# A nanobody against RecF, side chain by side chain

The target is the DNA replication and repair protein RecF from Pseudoalteromonas atlantica: MKLDSVQIRNLRNLQHVTFKPSHGVNFILGINGSGKSSILEAIHYLGFGRSFRTSKHKNVIQNEQESFTVFCECLEDSTTQRLGLSRSINDTVSVSINGIKGNKVSDLVSLLPVQIFTPQSSDILLGAPKLRRKYIDWCLFHVEHSFLTCSNAYSRLLKHNNALCRKQQVGYANPQRVYWTDLLAQYGSELTEFRNAMMTRLIPLITSNLAQFLPEFCVEISYYRGWEKGLELNEALTKSADRDYKNGYISVGPHKADVRFKISGKPAQEVLSRGQLRMLVAALQLATTQCLMSYTQKTCIFLLDDVGAELDAAKREVFIDRLLESNTQLFVTAIEEHQLEFIDKYQNKKMFHVEHGQVREES

The starting binder is a nanobody (VHH): EVQLVESGGGLVQPGRSLTLSCAASGFTFNEYDYSWYRQAPGKQRELVAFITGDSTEWADSVKGRFTISRDNAKNSIYLQMNSLRPEDTALYYCAAETADWFNGEVSMDYWGQGTQVTVSS

Structure prediction before any mutation:
Amino acid sequence: MKLDSVQIRNLRNLQHVTFKPSHGVNFILGINGSGKSSILEAIHYLGFGRSFRTSKHKNVIQNEQESFTVFCECLEDSTTQRLGLSRSINDTVSVSINGIKGNKVSDLVSLLPVQIFTPQSSDILLGAPKLRRKYIDWCLFHVEHSFLTCSNAYSRLLKHNNALCRKQQVGYANPQRVYWTDLLAQYGSELTEFRNAMMTRLIPLITSNLAQFLPEFCVEISYYRGWEKGLELNEALTKSADRDYKNGYISVGPHKADVRFKISGKPAQEVLSRGQLRMLVAALQLATTQCLMSYTQKTCIFLLDDVGAELDAAKREVFIDRLLESNTQLFVTAIEEHQLEFIDKYQNKKMFHVEHGQVREES
Amino acid sequence: EVQLVESGGGLVQPGRSLTLSCAASGFTFNEYDYSWYRQAPGKQRELVAFITGDSTEWADSVKGRFTISRDNAKNSIYLQMNSLRPEDTALYYCAAETADWFNGEVSMDYWGQGTQVTVSS
Repeated sequence: MKLDSVQIRNLRNLQHVTFKPSHGVNFILGINGSGKSSILEAIHYLGFGRSFRTSKHKNVIQNEQESFTVFCECLEDSTTQRLGLSRSINDTVSVSINGIKGNKVSDLVSLLPVQIFTPQSSDILLGAPKLRRKYIDWCLFHVEHSFLTCSNAYSRLLKHNNALCRKQQVGYANPQRVYWTDLLAQYGSELTEFRNAMMTRLIPLITSNLAQFLPEFCVEISYYRGWEKGLELNEALTKSADRDYKNGYISVGPHKADVRFKISGKPAQEVLSRGQLRMLVAALQLATTQCLMSYTQKTCIFLLDDVGAELDAAKREVFIDRLLESNTQLFVTAIEEHQLEFIDKYQNKKMFHVEHGQVREES
Repeated sequence: EVQLVESGGGLVQPGRSLTLSCAASGFTFNEYDYSWYRQAPGKQRELVAFITGDSTEWADSVKGRFTISRDNAKNSIYLQMNSLRPEDTALYYCAAETADWFNGEVSMDYWGQGTQVTVSS
């Protein structure tokens, strides 16, 4: 789905903003503090249900306002869709799809695949395994119909089994303990099958992209499923049970999974420079965009926040070109117009200027 | 303010049926997944059934007898209890928590006050 119009109300310094983006590439110019990253944050909220800048929803709401709202019109198969999200100070979320309220955030997010590249995007490689699981799971959420239900069921069973571990730690054994652990293993095995299949699809795409972005390195990519090789998950859970009851939590399973990147046997983050890590992340995000297009025919909306313009100029242009080849709608923020001299080659483009939370389209 | 209010409990004979209801208010109903728990006298609270998306699961002890469902239009969750046994006697709780659709959001547990079910001849 590509955005035809965007309305933003009471989001940071954006009191009331309306603009009509190009289906191709949209350049958003403004000095720091003008509101350009807040425009990306609004679109990101439609595609994730949360901010990329803060975990605290109150920081996104304009000062002295009760809520913010993001609304868009988008085109899918010649049909206009009307999508809206509102979030209040008390954390009430309201989702509207074609005038119908009471929808889940996941219903909205499934319609609008969004990815973002920011200065913090290297955290995928430098941060905890949870961030790498989110990378796979973003692709699964949009590609695999059954993923969300399986993932949510696993999470609830994990919480329940963790609670059983804590109760047994203090002497309250549940006679159905093995039954609940067997259910956890069933959903955990299914979740692992989804992730293994997705990694099989992603690795060739990532490897192909790395040949262009980091040709001097051979990056070895592997998936750790969260328990030892050679065991079924129920066997691994049985083997760890005494330790898990002593410690009060389940220590094996897909919630312990990771994606590992190595160069000559060492973690890639120990070998690569910061600029090279950004190129590895770009290769990863291009791969999920390519996978989405290949399996769903859906358009990805891709957000390049200001520091994306600090990439090597040649590699930045290649990254944008590869994203546009995947039928991606792009939103790129920049501070200065001369950083955009390469944009004359793009035919389907728009320029927007942001000043004091106001947006103006360049004629 | 978030509220979960259970109703429909009571005294029933073994082999009979009962439907529990849980009315939810003060939040966006569809943002949450729901479950039923029960606590018998002198025992710990146990999970009875849950519904997440289209998936339902239930405890082995109620398998084939209990069904959980939701009505989005009424912001309500139901537990249909068939073929009731004396061991089903408990205080039944409705619970809600945030769906983990991408992971990484804060999960919050909300509990109702409970409704008593007593199965006795």

The site is mostly helical. At its center, RecF Ala153, Arg156 and Leu157 meet the binder's CDR2, while CDR3 reaches Arg156 and a hydrophobic patch around Phe48 and Val109. CDR2 and the framework cover RecF Gln176, Tyr179, Trp180 and Tyr187, and CDR1 lies against Lys104.

Both chains are numbered sequentially, without an antibody numbering scheme. All structures and binding effects here are computed predictions, with no experimental measurement behind them. Each variant is compared with the parent sequence, meaning the best design up to that point.

## CDR2 and the helices facing it

The first variant combines S35Q and T52L, and ranks level with the parent sequence. Binder Ser35 hydrogen-bonds to RecF Arg156, whereas glutamine only rests against it. At binder position 52, leucine keeps threonine's contact with RecF Ala153 but loses Asn152. Neither change is kept.

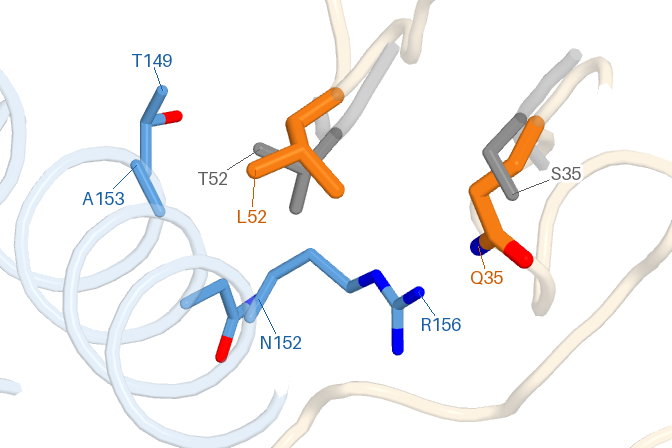
S35Q and T52L near RecF Asn152, Ala153 and Arg156, with old side chains gray, new ones orange and target residues blue. Each close-up shows one of several predicted models, with close polar atoms joined by dashes; a bond that most other predictions lack is treated as absent in the text.

E57L, together with N103T in CDR3, comes out ahead in the prediction, and both enter the parent sequence. Binder Glu57 lies against RecF Leu183 and hydrogen-bonds to Tyr187; leucine gives up that bond and sits between RecF Leu157 and Tyr187. Binder Thr103 settles against RecF Lys134, which asparagine only grazed. Removing a charge from nonpolar surroundings plausibly helps, but the two effects cannot be separated.

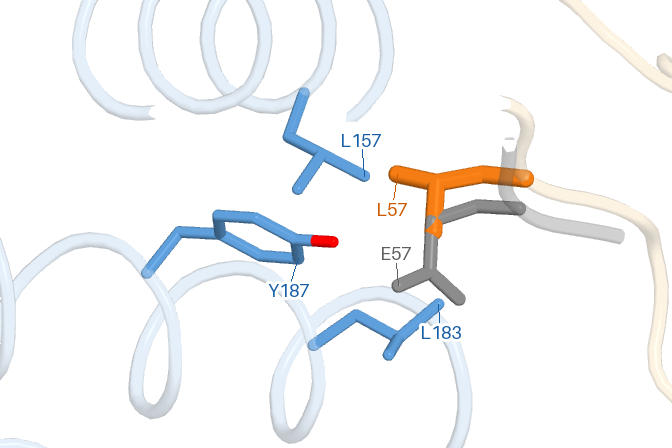
E57L beside RecF Leu157, Leu183 and Tyr187.

T52H leaves predicted binding about where it was. Histidine touches RecF Asn152 instead of Ala153, and the nanobody shifts. Binder Asp33 gains a salt bridge to RecF Arg156 as binder Tyr37 loses its hydrogen bond there, perhaps an even trade. Threonine stays.

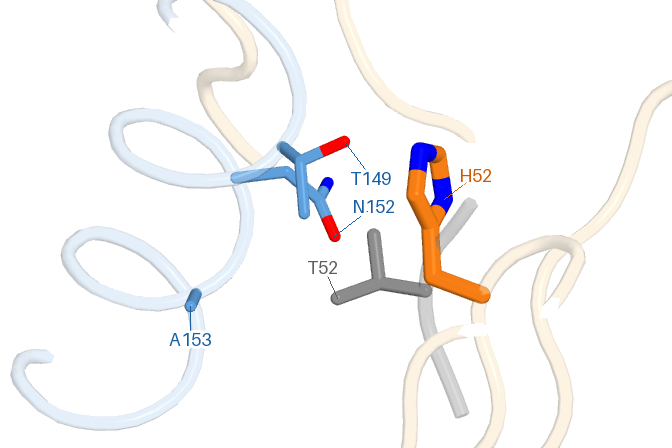
T52H with RecF Thr149, Asn152 and Ala153.

A59L makes no appreciable difference to the ranking and is set aside. Leucine retains alanine's contact with RecF Trp180 and also reaches Gln176, but binder Phe50 and Thr52 lose packing on the central helix. There seems to be room for leucine, without net benefit.

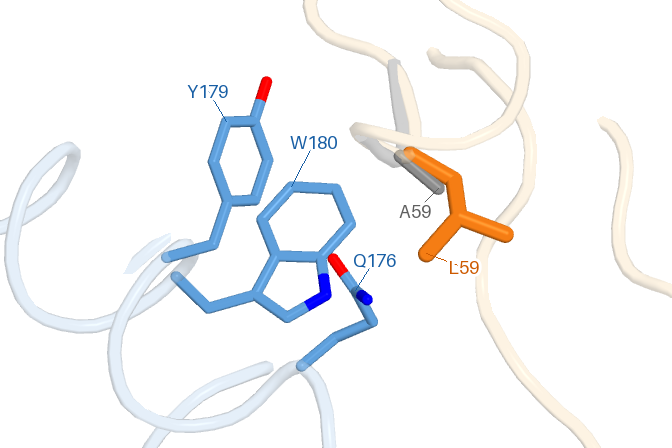
A59L with RecF Gln176, Tyr179 and Trp180.

T52F brings a large predicted gain and is carried forward. Phenylalanine lies against RecF Ala153, just as threonine does. Elsewhere, the backbone of binder Val106 gains a hydrogen bond to RecF Lys159, while binder Glu31 and Tyr37 lose theirs to the target. A broad nonpolar ring may cover the small alanine well, though the contacts do not explain so large an effect, or why leucine, paired with S35Q, showed none.

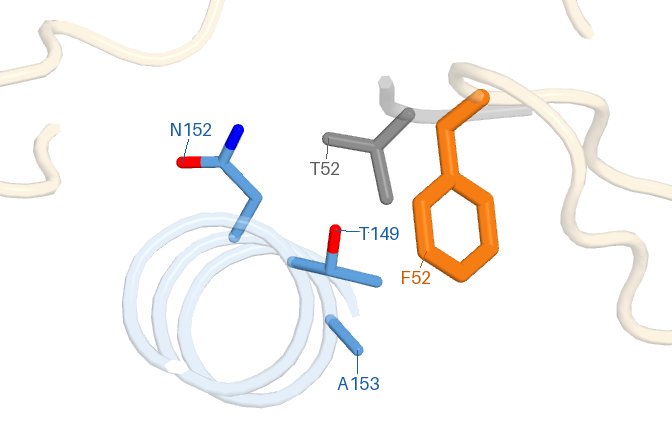
T52F beside RecF Thr149, Asn152 and Ala153.

A59Y ranks far lower, so alanine remains. In this parent sequence alanine only brushes RecF Gln176, Tyr179 and Trp180; tyrosine presses against them and hydrogen-bonds to Gln176. However, neighboring binder residues Asp60 and Ser61 lose their own hydrogen bonds to Gln176. The bulky ring probably makes its contacts at the expense of the framework's fit.

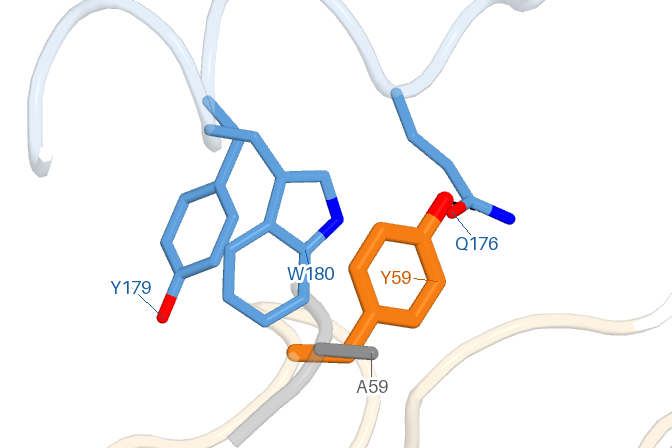
A59Y beside RecF Gln176, Tyr179 and Trp180.

## CDR3 at Arg156

With E97Q there is a slight predicted loss, and glutamate is retained. Binder Glu97 forms a salt bridge with RecF Arg156. Glutamine, similar in shape but neutral, hydrogen-bonds to Arg156 and Lys159 instead, and binder Val106 loses its contacts with both. This basic stretch of the target appears to prefer a negative partner, with hydrogen bonds a partial substitute.

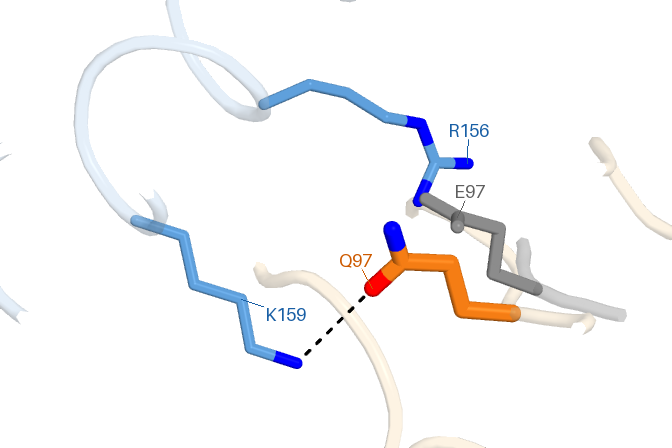
E97Q with RecF Arg156 and Lys159.

## The CDR2 backbone at Tyr179

W58F ranks alongside the parent sequence and is not adopted. With either ring, binder residue 58 hydrogen-bonds to RecF Tyr179 through its backbone, an interaction that needs no particular side chain.

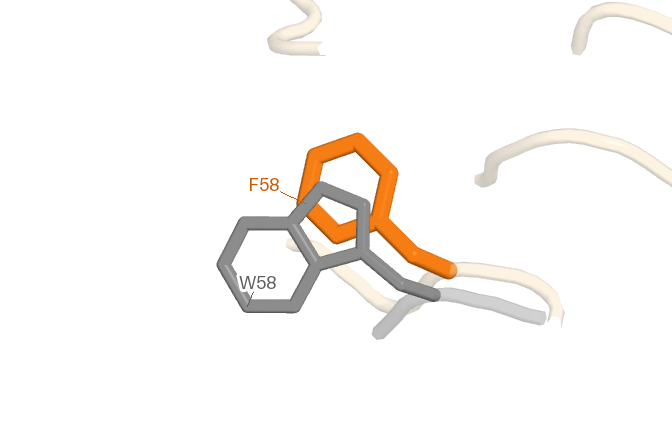
W58F, with no target residue close enough to be drawn.

W58Y is a slightly better predicted binder and becomes the parent sequence. The backbone bond to RecF Tyr179 persists and no other contact changes, so the interface does not reveal why tyrosine edges ahead.

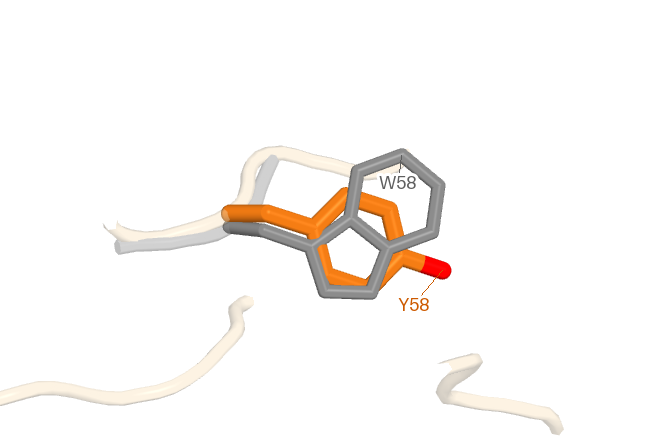
W58Y, with no target residue near enough to appear.

## CDR3 around Phe48, Lys134 and Asn152

F102Y is neutral in the prediction, and phenylalanine stays. Both rings contact RecF Phe48 and Lys134, but tyrosine exchanges Trp138 for Arg50, and binder Thr103 comes away from Lys134. The added hydroxyl finds no hydrogen bond on the target, which may be why it offers nothing.

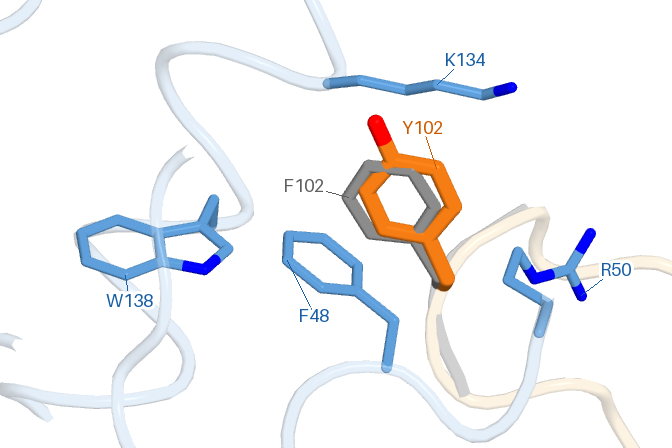
F102Y among RecF Phe48, Arg50, Lys134 and Trp138.

A99I is expected to enhance affinity and joins the parent sequence. Alanine hardly reaches RecF Asn152 or Arg156, whereas isoleucine sits against Asn152, with the other contacts undisturbed. The likely benefit is filling a small gap; even a polar residue such as asparagine offers a surface for packing.

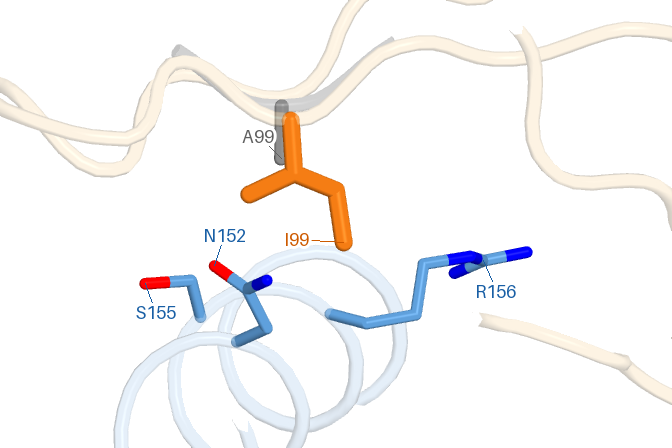
A99I with RecF Asn152, Ser155 and Arg156.

T103W comes out behind in the prediction and is dropped. Threonine touches RecF Lys134, while tryptophan extends to Arg50 and Leu131 as well. Over in CDR2, binder Leu57 loses RecF Tyr187 and binder Ala59 loses RecF Trp180. Accommodating the indole may therefore unseat another part of the nanobody.

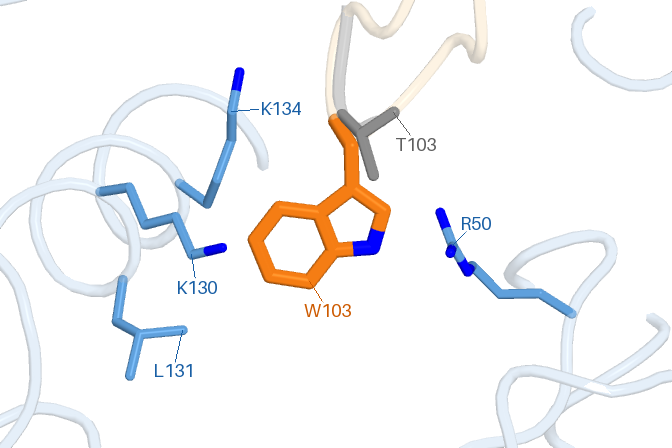
T103W among RecF Arg50, Lys130, Leu131 and Lys134.

## CDR2 and CDR3 along the central helix

F52I ranks about even with the parent sequence, which keeps phenylalanine. Isoleucine leans on RecF Arg156 rather than Ala153, and binder Phe50 regains RecF Leu157, while binder Val106 loses its hydrogen bond to RecF Lys159. In this background, then, an aromatic ring seems unnecessary: a branched hydrophobic side chain does about as well through different contacts.

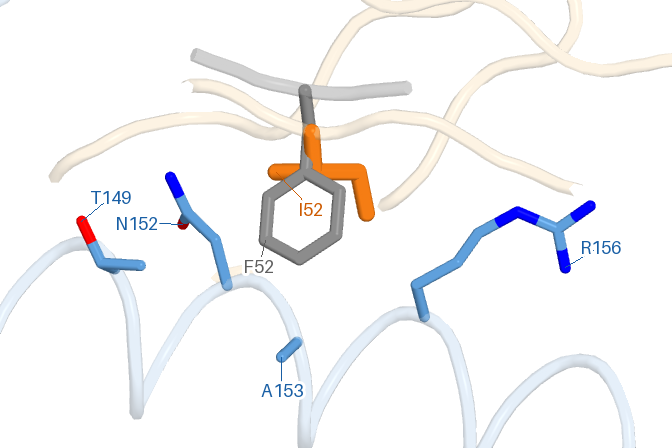
F52I with RecF Thr149, Asn152, Ala153 and Arg156.

I99Y is expected to reduce affinity slightly, so isoleucine stays. Beyond RecF Asn152, tyrosine reaches Leu148, Ser151 and Ser155, and hydrogen-bonds to Ser151. Meanwhile RecF Arg156 loses its hydrogen bond with binder Tyr37 and its packing with binder Glu97, and binder Phe102 leaves RecF Trp138. These losses may just outweigh the new contacts.

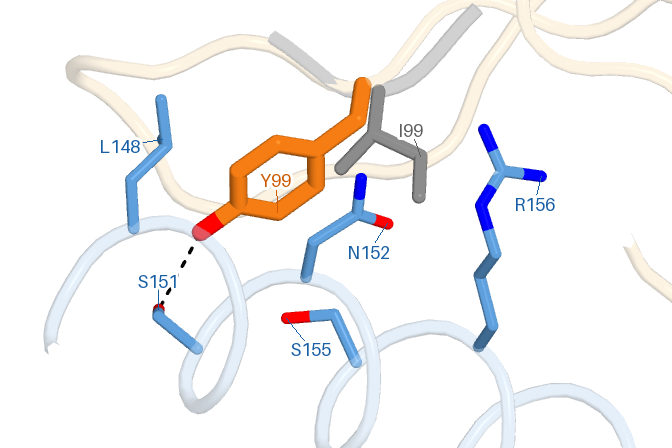
I99Y with RecF Leu148, Ser151, Asn152, Ser155 and Arg156.

## The whole interface

The best design carries T52F, E57L, W58Y, A99I and N103T, ranks far higher than the start, and has a confidently predicted interface: EVQLVESGGGLVQPGRSLTLSCAASGFTFNEYDYSWYRQAPGKQRELVAFIFGDSTLYADSVKGRFTISRDNAKNSIYLQMNSLRPEDTALYYCAAETIDWFTGEVSMDYWGQGTQVTVSS

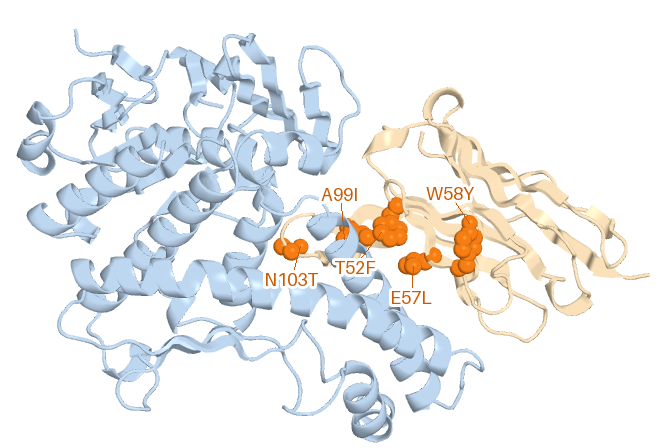
The final complex, with RecF pale blue, the nanobody pale orange and side chains that differ from the start as orange spheres.

The predictions favor hydrophobic packing around a charged center. On the binder, that means phenylalanine or isoleucine at 52, isoleucine at 99 against RecF Asn152, and glutamate at 97 opposite RecF Arg156. Leucine at 57 and threonine at 103 are favored as a pair, and tyrosine has a small edge at 58.

On one flank, binder Trp101 and an aromatic residue at 102, phenylalanine or tyrosine, cover the patch around RecF Phe48. On the other, binder Leu47 rests on RecF His160 and Trp180, while binder Asp60 and Ser61 hydrogen-bond to RecF Gln176; alanine or leucine fits beside them at 59.

The predictions disfavor tyrosine at binder position 59 most strongly, then tryptophan at 103, and mildly tyrosine at 99 or glutamine at 97. Each of those large rings adds local contacts while others disappear, so a bigger side chain is best judged by its effect on the whole interface.